# Side-chain replacements in a minibinder designed against GrpE

The starting design was a helical minibinder of 94 residues, modelled with its first helix lying against a helix and neighbouring strands of the nucleotide exchange factor GrpE from Verrucomicrobiaceae.

Target sequence: MQQLRTLRASFEDILAQHGVTEFKVRPDTEVDIALRQRIAVVENRSGTGKTRVTECYRPGYLYAPGDGREIVLRKVEVKTSSE

Starting binder sequence: NLEEEFLEYFELLVPRLASDPKVYKKAKKSFSKLLKPLLKLFFESEKTKKLQIKKTESALKEFKKIFKSNGFPKKNIDQVEKIFNEVIEKFKKN

Co-folded model of the target and the binder:
């Protein structure tokens, strides 16, 4: 299993060399319009409050081509709650 | 599935190839052929490990050939080769 973790880290290092970096969302981050463009909601617990991220199931990836833009290559897979 | 996880790294690593379906398809097939025997090393019995090591070594040679001929940077090809060889060597010693 350690070799498997090393294999993942090595590919992530190569990605970073090309401007592709991991993106995660902190627990309890409120979901606003901008964040909604970067997340994929896998599970949601309905309620009457503001929607927030409770779990991050799978990180996302952003591409920074060097001109100040950030391009979403893969959305973060999250659980949300509005309870 | 573990193979799909590492194939996603491929899709992220080769954004230039995503725009040419023929090159992308060939490169993805080559990478998948390399991943399959390598990942089997983590879960298969001692009896089949020697076969999977040989398959991985053969697929690595083909991976290098295909990626080099499609313009992938030599540095990145060498990095992947080093990683895969390190895994192979650890299983050879066990």
């Amino acid at each position: 299993m350690q070799q498997l973790r090393t294999l993942r880290a090595s590919f992530e290092d190569i990605l970073a060399q090309h401007g592709v970096t991991e993106f995660k969302v902190r627990p309890d981050t409120e979901v606003d319009i901008a964040l909604r463009q970067r997340i994929a909601v896998v599970e949601n617990r309905s309620g009457t409050g503001k929607t927030r991220v409770t779990e991050c199931y799978r990180p996302g990836y952003l591409y920074a081509p060097g001109d100040g833009r950030e391009i979403v290559l893969r959305k973060v897979e999250v659980k949300t709650s509005s309870e | 599935n573990l193979e799909e996880e590492f194939l996603e790294y491929f899709e992220l690593l080769v954004p230039r190839l995503a725009s040419d379906p023929k090159v992308y398809k060939k490169a993805k097939k080559s990478f998948s052929k390399l991943l399959k025997p390598l990942l089997k090393l983590f879960f298969e019995s001692e009896k089949t490990k020697k076969l999977q090591i040989k398959k991985t070594e053969s697929a690595l040679k083909e991976f290098k050939k295909i990626f080099k001929s499609n313009g992938f940077p030599k540095k990145n090809i060498d990095q992947v080769e080093k990683i895969f060889n390190e895994v192979i060597e650890k299983f050879k010693k066990n």

Binder helix 1 met the target's hydrophobic Leu4, Leu7, Phe11, Ile14 and Leu15, with further contacts from helices 2 and 4. Binder Glu5 formed a salt bridge with target Arg8, as did binder Glu8 with target Arg58 and Arg74.

All structures and outcomes were computed by comparing predicted complexes, and none was measured. Each trial modified the best design so far, called the reference, and its replacements were discarded unless described as carried forward.

## Trial 1: F31I

Binder Phe31, in helix 2, rested against target Phe11. Adding F31I was predicted to make binding weaker. The variant could not be placed reliably; a smaller, branched side chain may have filled this space less well than the ring.

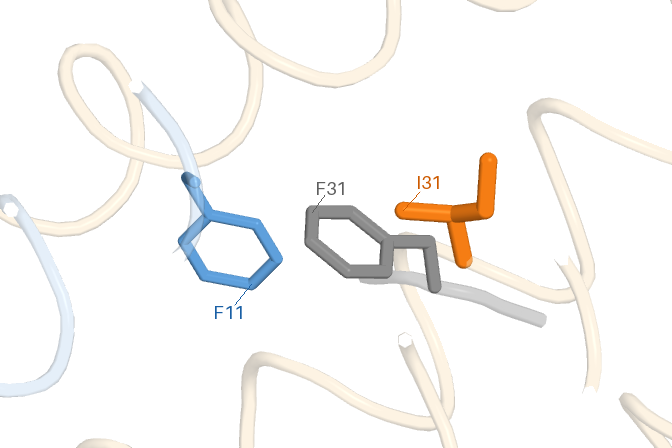
F31I beside target Phe11, with the old side chain gray, the new one orange and target residues blue. Each close-up shows one of several predicted models, with close polar atoms joined by dashes; the discussion ignores those that don't recur across predictions.

## Trial 2: Q79L and I83V

In binder helix 4, Gln79 contacted target Ile14, and Ile83 contacted target Ser10. The double variant was expected to be far less able to bind, and its position was uncertain. Losing either glutamine's polar amide or some of isoleucine's bulk could have been responsible.

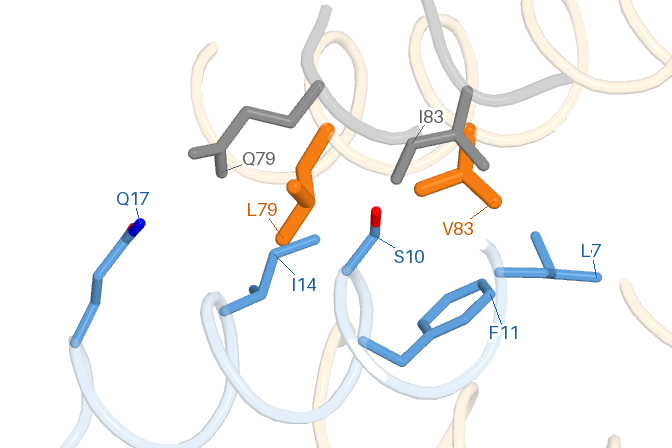
Q79L and I83V overlaid on the earlier pose, near target Ser10, Phe11, Ile14 and Gln17.

## Trial 3: F67L

Binder Phe67, in helix 3, had no persistent contact with the target. Once assessed, F67L was predicted to outperform the reference, and it was carried forward. Leu67 also stayed clear of the target, while binder Asn76 lost its hydrogen bond to target His18. These contacts did not explain the gain, which may have arisen from packing within the binder.

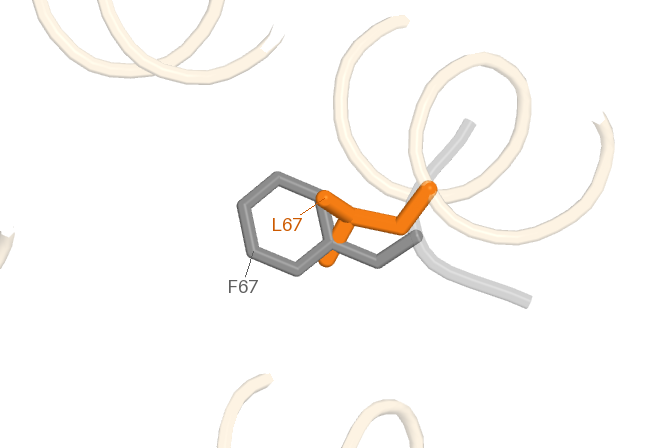
F67L, with no target residue near enough to be drawn.

## Trial 4: F6D and K90T

Binder Phe6, in helix 1, lay among target Leu4, Leu7, Arg8 and Phe11, whereas Lys90, in helix 4, only grazed target Gln3. In the modelled complex, the pair was strongly affinity-reducing. No dependable arrangement emerged. Removing the ring from a largely hydrophobic patch was a plausible cause, although K90T may have contributed.

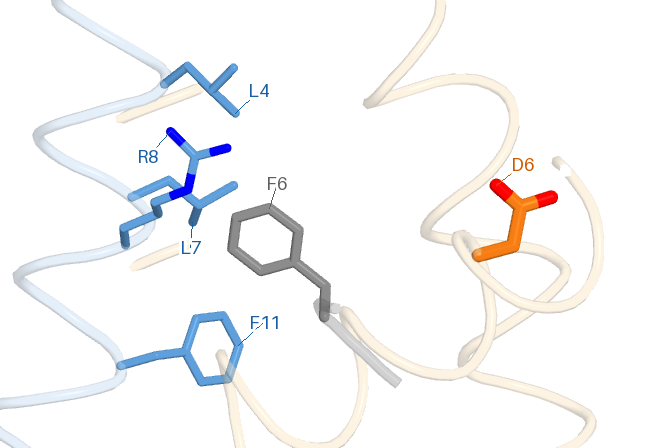
F6D overlaid on the earlier pose, among target Leu4, Leu7, Arg8 and Phe11.

## Trial 5: L12F and L13F

In binder helix 1, Leu12 touched target Leu15, Tyr61 and Leu73, and Leu13 touched target Ile14, Leu15 and His18. Relative to the reference, the two replacements greatly weakened the predicted association and left the binding geometry unresolved. Both remained hydrophobic, suggesting that size or shape mattered at one or both positions.

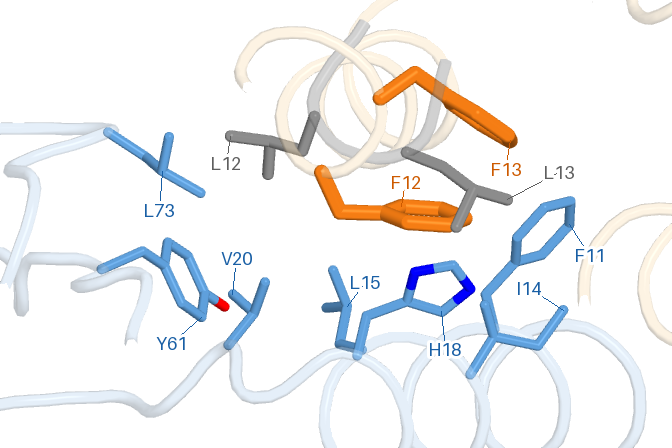
L12F and L13F near target Ile14, Leu15, His18, Tyr61 and Leu73.

## Trial 6: L38N

Binder Leu38, in helix 2, brushed target Leu7. L38N was flagged for a large predicted loss of affinity, and the complex was poorly defined. So marginal a contact hardly explained this; a polar amide may have disturbed the binder's own packing in this particular sequence.

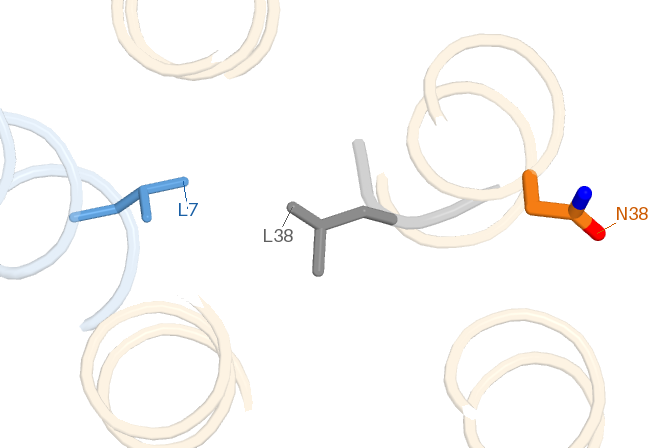
L38N overlaid on the earlier pose, beside target Leu7.

## Trial 7: R16K

Binder Arg16, in helix 1, lay against target His18, Val20, Tyr63 and Leu73. Introducing R16K was expected to make binding much weaker, and no trustworthy placement was found. Since lysine kept the charge, arginine's length and flat guanidinium group probably mattered on this aromatic and aliphatic surface.

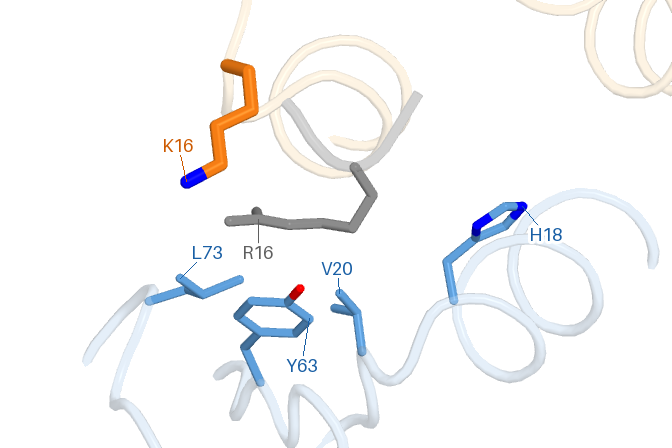
R16K overlaid on the earlier pose, near target His18, Val20, Tyr63 and Leu73.

## Trial 8: F42Y

Binder Phe42, in helix 2, covered target Gln3, Leu4 and Leu7. The F42Y variant was predicted to be far less able to bind, and its contacts could not be assigned. The added hydroxyl may have lacked room or a hydrogen-bonding partner among the leucines.

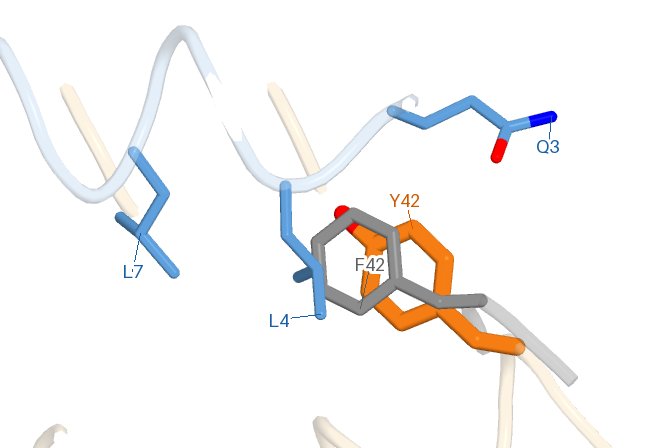
F42Y beside target Gln3, Leu4 and Leu7.

## Trial 9: F6M, R16Q and L39K

Binder Phe6 sat in the patch around target Leu7 and Phe11, Arg16 reached target Val20 and Tyr63, and Leu39, in helix 2, skimmed target Leu4. The computed assessment put this variant far below the reference, with its orientation in doubt. Losing the ring, losing the guanidinium or putting a charge near a leucine could each have contributed.

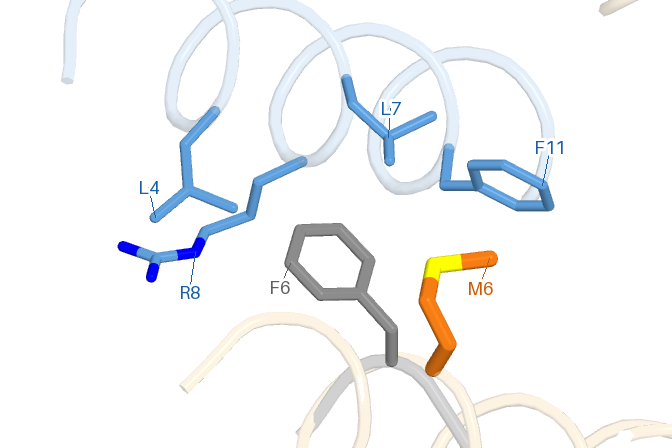
F6M among target Leu4, Leu7, Arg8 and Phe11.

## Trial 10: Y9H, R16M and L17M

In binder helix 1, Tyr9 contacted target Phe11 and Leu15 and hydrogen-bonded to target Glu12. Binder Arg16 lay over target His18, Val20, Tyr63 and Leu73, and Leu17 also met that histidine. The combination was modelled as sharply affinity-reducing and gave no credible complex. Histidine lacked tyrosine's reach and methionine lacked arginine's flat end, but the effects could not be separated.

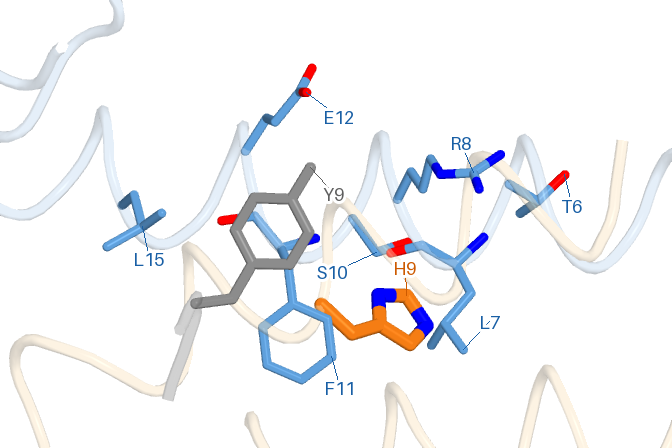
Y9H overlaid on the earlier pose, near target Arg8, Phe11, Glu12 and Leu15.

## Trial 11: Y9E, L12T and F43L

Binder Tyr9 engaged target Phe11, Glu12 and Leu15, and Leu12 engaged target Leu15, Tyr61 and Leu73. Binder Phe43, in helix 2, lightly touched target Met1 and Leu4. Against the reference, the replacements greatly weakened the computed association, leaving the interface undefined. All reduced hydrophobic bulk, and the new glutamate may also have repelled target Glu12.

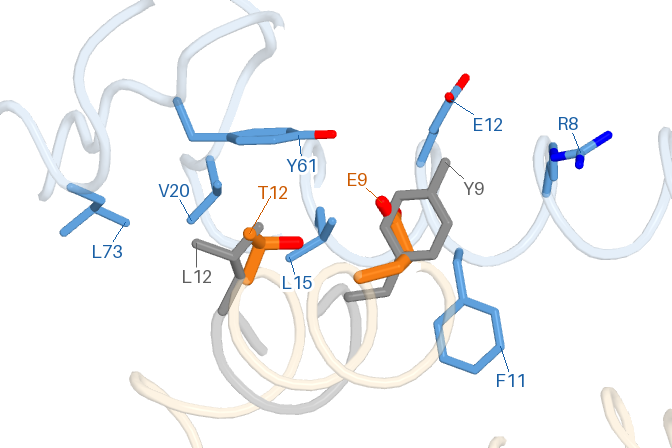
Y9E and L12T overlaid on the earlier pose, near target Phe11, Glu12, Leu15, Tyr61 and Leu73.

## Trial 12: Y9F and F84E

Binder Tyr9 and Phe84, the latter in helix 4, both contacted target Phe11, and the tyrosine also bonded to target Glu12. The prediction flagged a large affinity loss and did not settle on an arrangement. Y9F removed the hydrogen-bonding hydroxyl, while F84E brought a charge into hydrophobic surroundings; either might have sufficed.

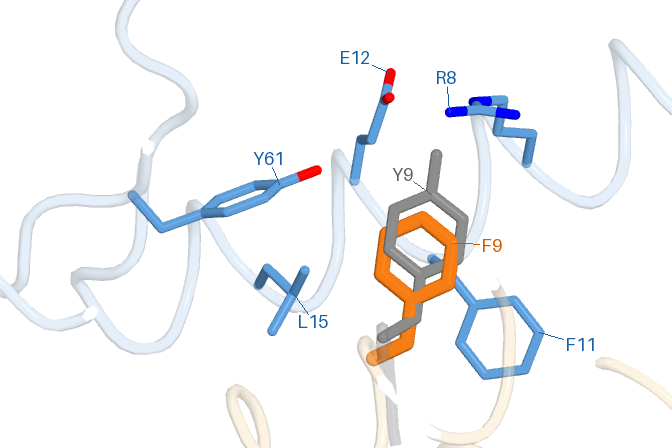
Y9F near target Phe11, Glu12 and Leu15.

## Trial 13: L39M

Binder Leu39 made only glancing contact with target Leu4. Adding L39M was expected to weaken binding. Met39 had no lasting target contact. Elsewhere, binder Asn76 regained its hydrogen bond to target His18, but binder Arg16 drew away from target His18 and Val20. A small shift of the binder may therefore have cost useful packing.

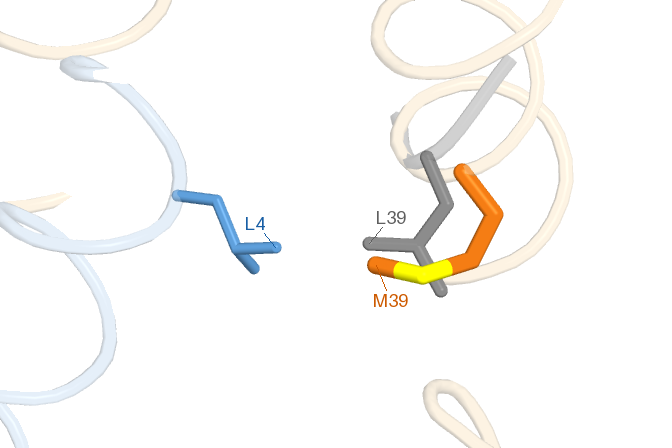
L39M beside target Leu4.

## Trial 14: L12Q and F31Y

Binder Leu12 nestled against target Leu15, Tyr61 and Leu73, and binder Phe31 against target Phe11. The variant was predicted to be much less able to bind and could not be positioned with any certainty. Each replacement put a polar group against a hydrophobic surface, where shedding its water would probably be costly.

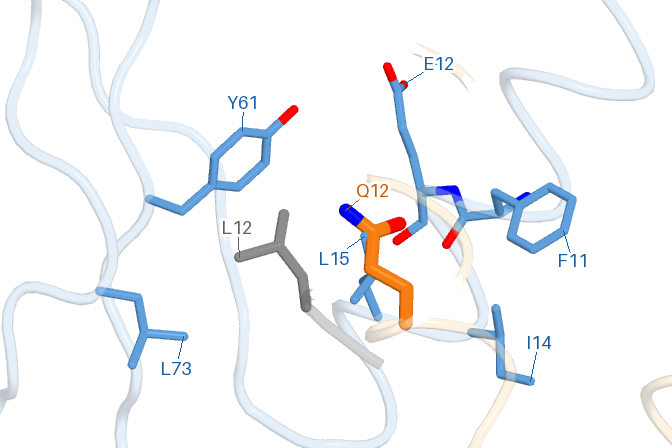
L12Q overlaid on the earlier pose, near target Leu15, Tyr61 and Leu73.

## Trial 15: L2V and Y24Q

Binder Leu2, in helix 1, touched target Leu4, while Tyr24, in helix 2, had no consistent target partner. On assessment, the variant was predicted to outperform the reference, and both replacements were carried forward. Val2 kept the contact, and Gln24 made no stable one. Binder Asn76 recovered its hydrogen bond to target His18, while binder Leu12 parted from target Leu15. That bond had not tracked earlier outcomes, so the gain remained unexplained and could not be assigned to either replacement.

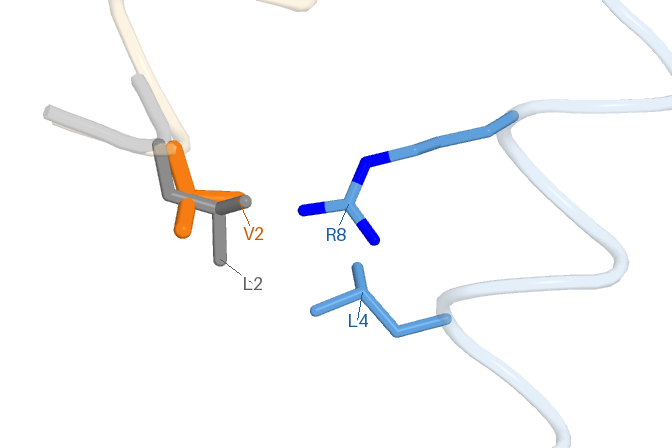
L2V near target Leu4 and Arg8.

## Trial 16: L38N and V80L

Binder Leu38 grazed target Leu7, and Val80, in helix 4, grazed target Ile14. For the modelled complex, the pair was strongly affinity-reducing, with no reliable placement. Such light contacts offered little explanation, and altered packing between the binder's helices was one possibility.

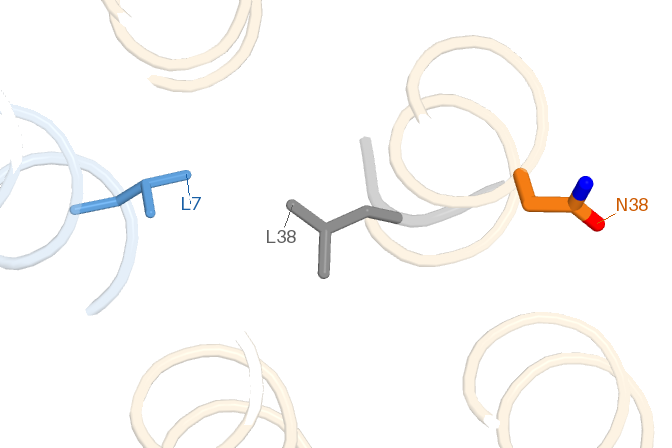
L38N overlaid on the earlier pose, next to target Leu7.

## Trial 17: L38N

Binder Leu38, still at the fringe of target Leu7, was replaced alone in the updated reference. L38N greatly weakened the predicted association, and the geometry was again uncertain. The result echoed trial 6 and showed that the preceding loss did not require V80L.

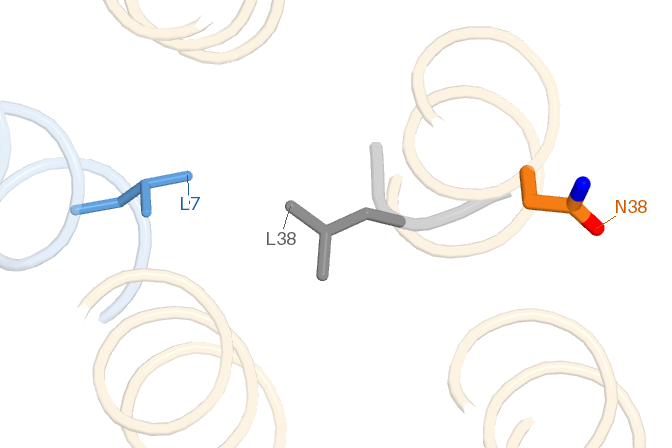
L38N superimposed on the earlier pose, near target Leu7.

## Trial 18: S32E, L38N and V80L

Binder Ser32, in helix 2, had no regular target contact, while Leu38 and Val80 skimmed target Leu7 and Ile14, respectively. The combination was flagged as a predicted affinity gain, and all three replacements were carried forward.

None of the new side chains held a contact with the target. Instead, binder Phe10 and Leu13 now met target Phe11, and binder Arg16 gained contact with target Leu73. Binder Arg16, Phe31 and Phe42 lost their contacts with target His18, Phe11 and Gln3, respectively. Only S32E distinguished this variant from trial 16, so it reversed the outcome in that background, perhaps by favoring a different seating of the helices. It was never tested alone.

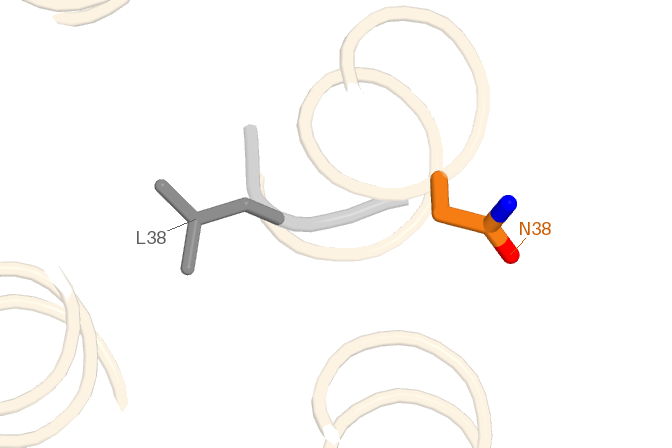
L38N with the old binder overlaid on the new pose, and no target residue near enough to be drawn.

## The final design

The best design overall came from trial 18 and carried L2V, Y24Q, S32E, L38N, F67L and V80L. It was predicted to bind far better than the starting design, through a confidently modelled interface.

Final binder sequence: NVEEEFLEYFELLVPRLASDPKVQKKAKKSFEKLLKPNLKLFFESEKTKKLQIKKTESALKEFKKILKSNGFPKKNIDQLEKIFNEVIEKFKKN

In this model, binder Gln24 hydrogen-bonded to target Tyr63, and binder Gln79 to target Gln17 and His18. Binder Ile83, Val87, Lys90 and Phe91 lined the target helix from Ile14 back to Gln3.

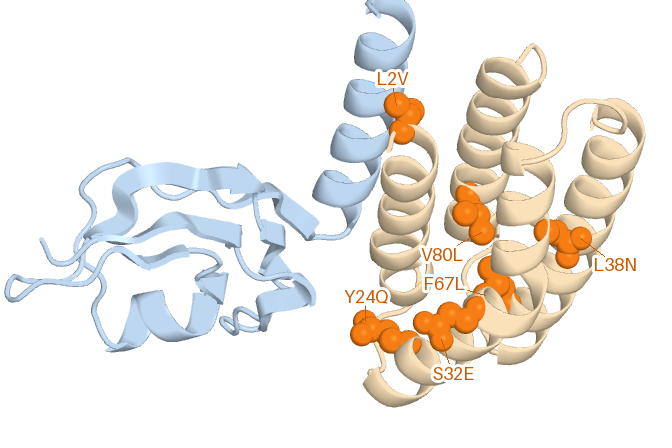
The final complex, with the target pale blue, the binder pale orange and side chains differing from the start as orange spheres.

## What the predictions favor against GrpE

The predictions favored hydrophobic cover for target Leu4, Leu7, Phe11, Ile14 and Leu15, supplied mainly by binder helices 1 and 4. In helix 1, they favored phenylalanine at position 6, tyrosine at 9 to reach target Glu12, and leucines at 12 and 13, although these positions were only changed in combinations. Arginine was preferred at binder position 16, facing target Val20, Tyr63 and Leu73, where even lysine was a poor substitute. Binder Glu5 and Glu8 retained their salt bridges to the target's arginines but were never varied.

The changes to avoid were those that shrank, enlarged or added polarity to side chains central to the hydrophobic interface. Single replacements also supported keeping binder Phe31, Leu39 and Phe42 in the backgrounds tested. The predicted gains came from positions at the edge of the interface or away from it, and these depended on context: asparagine at binder position 38 was favored only alongside both Glu32 and Leu80.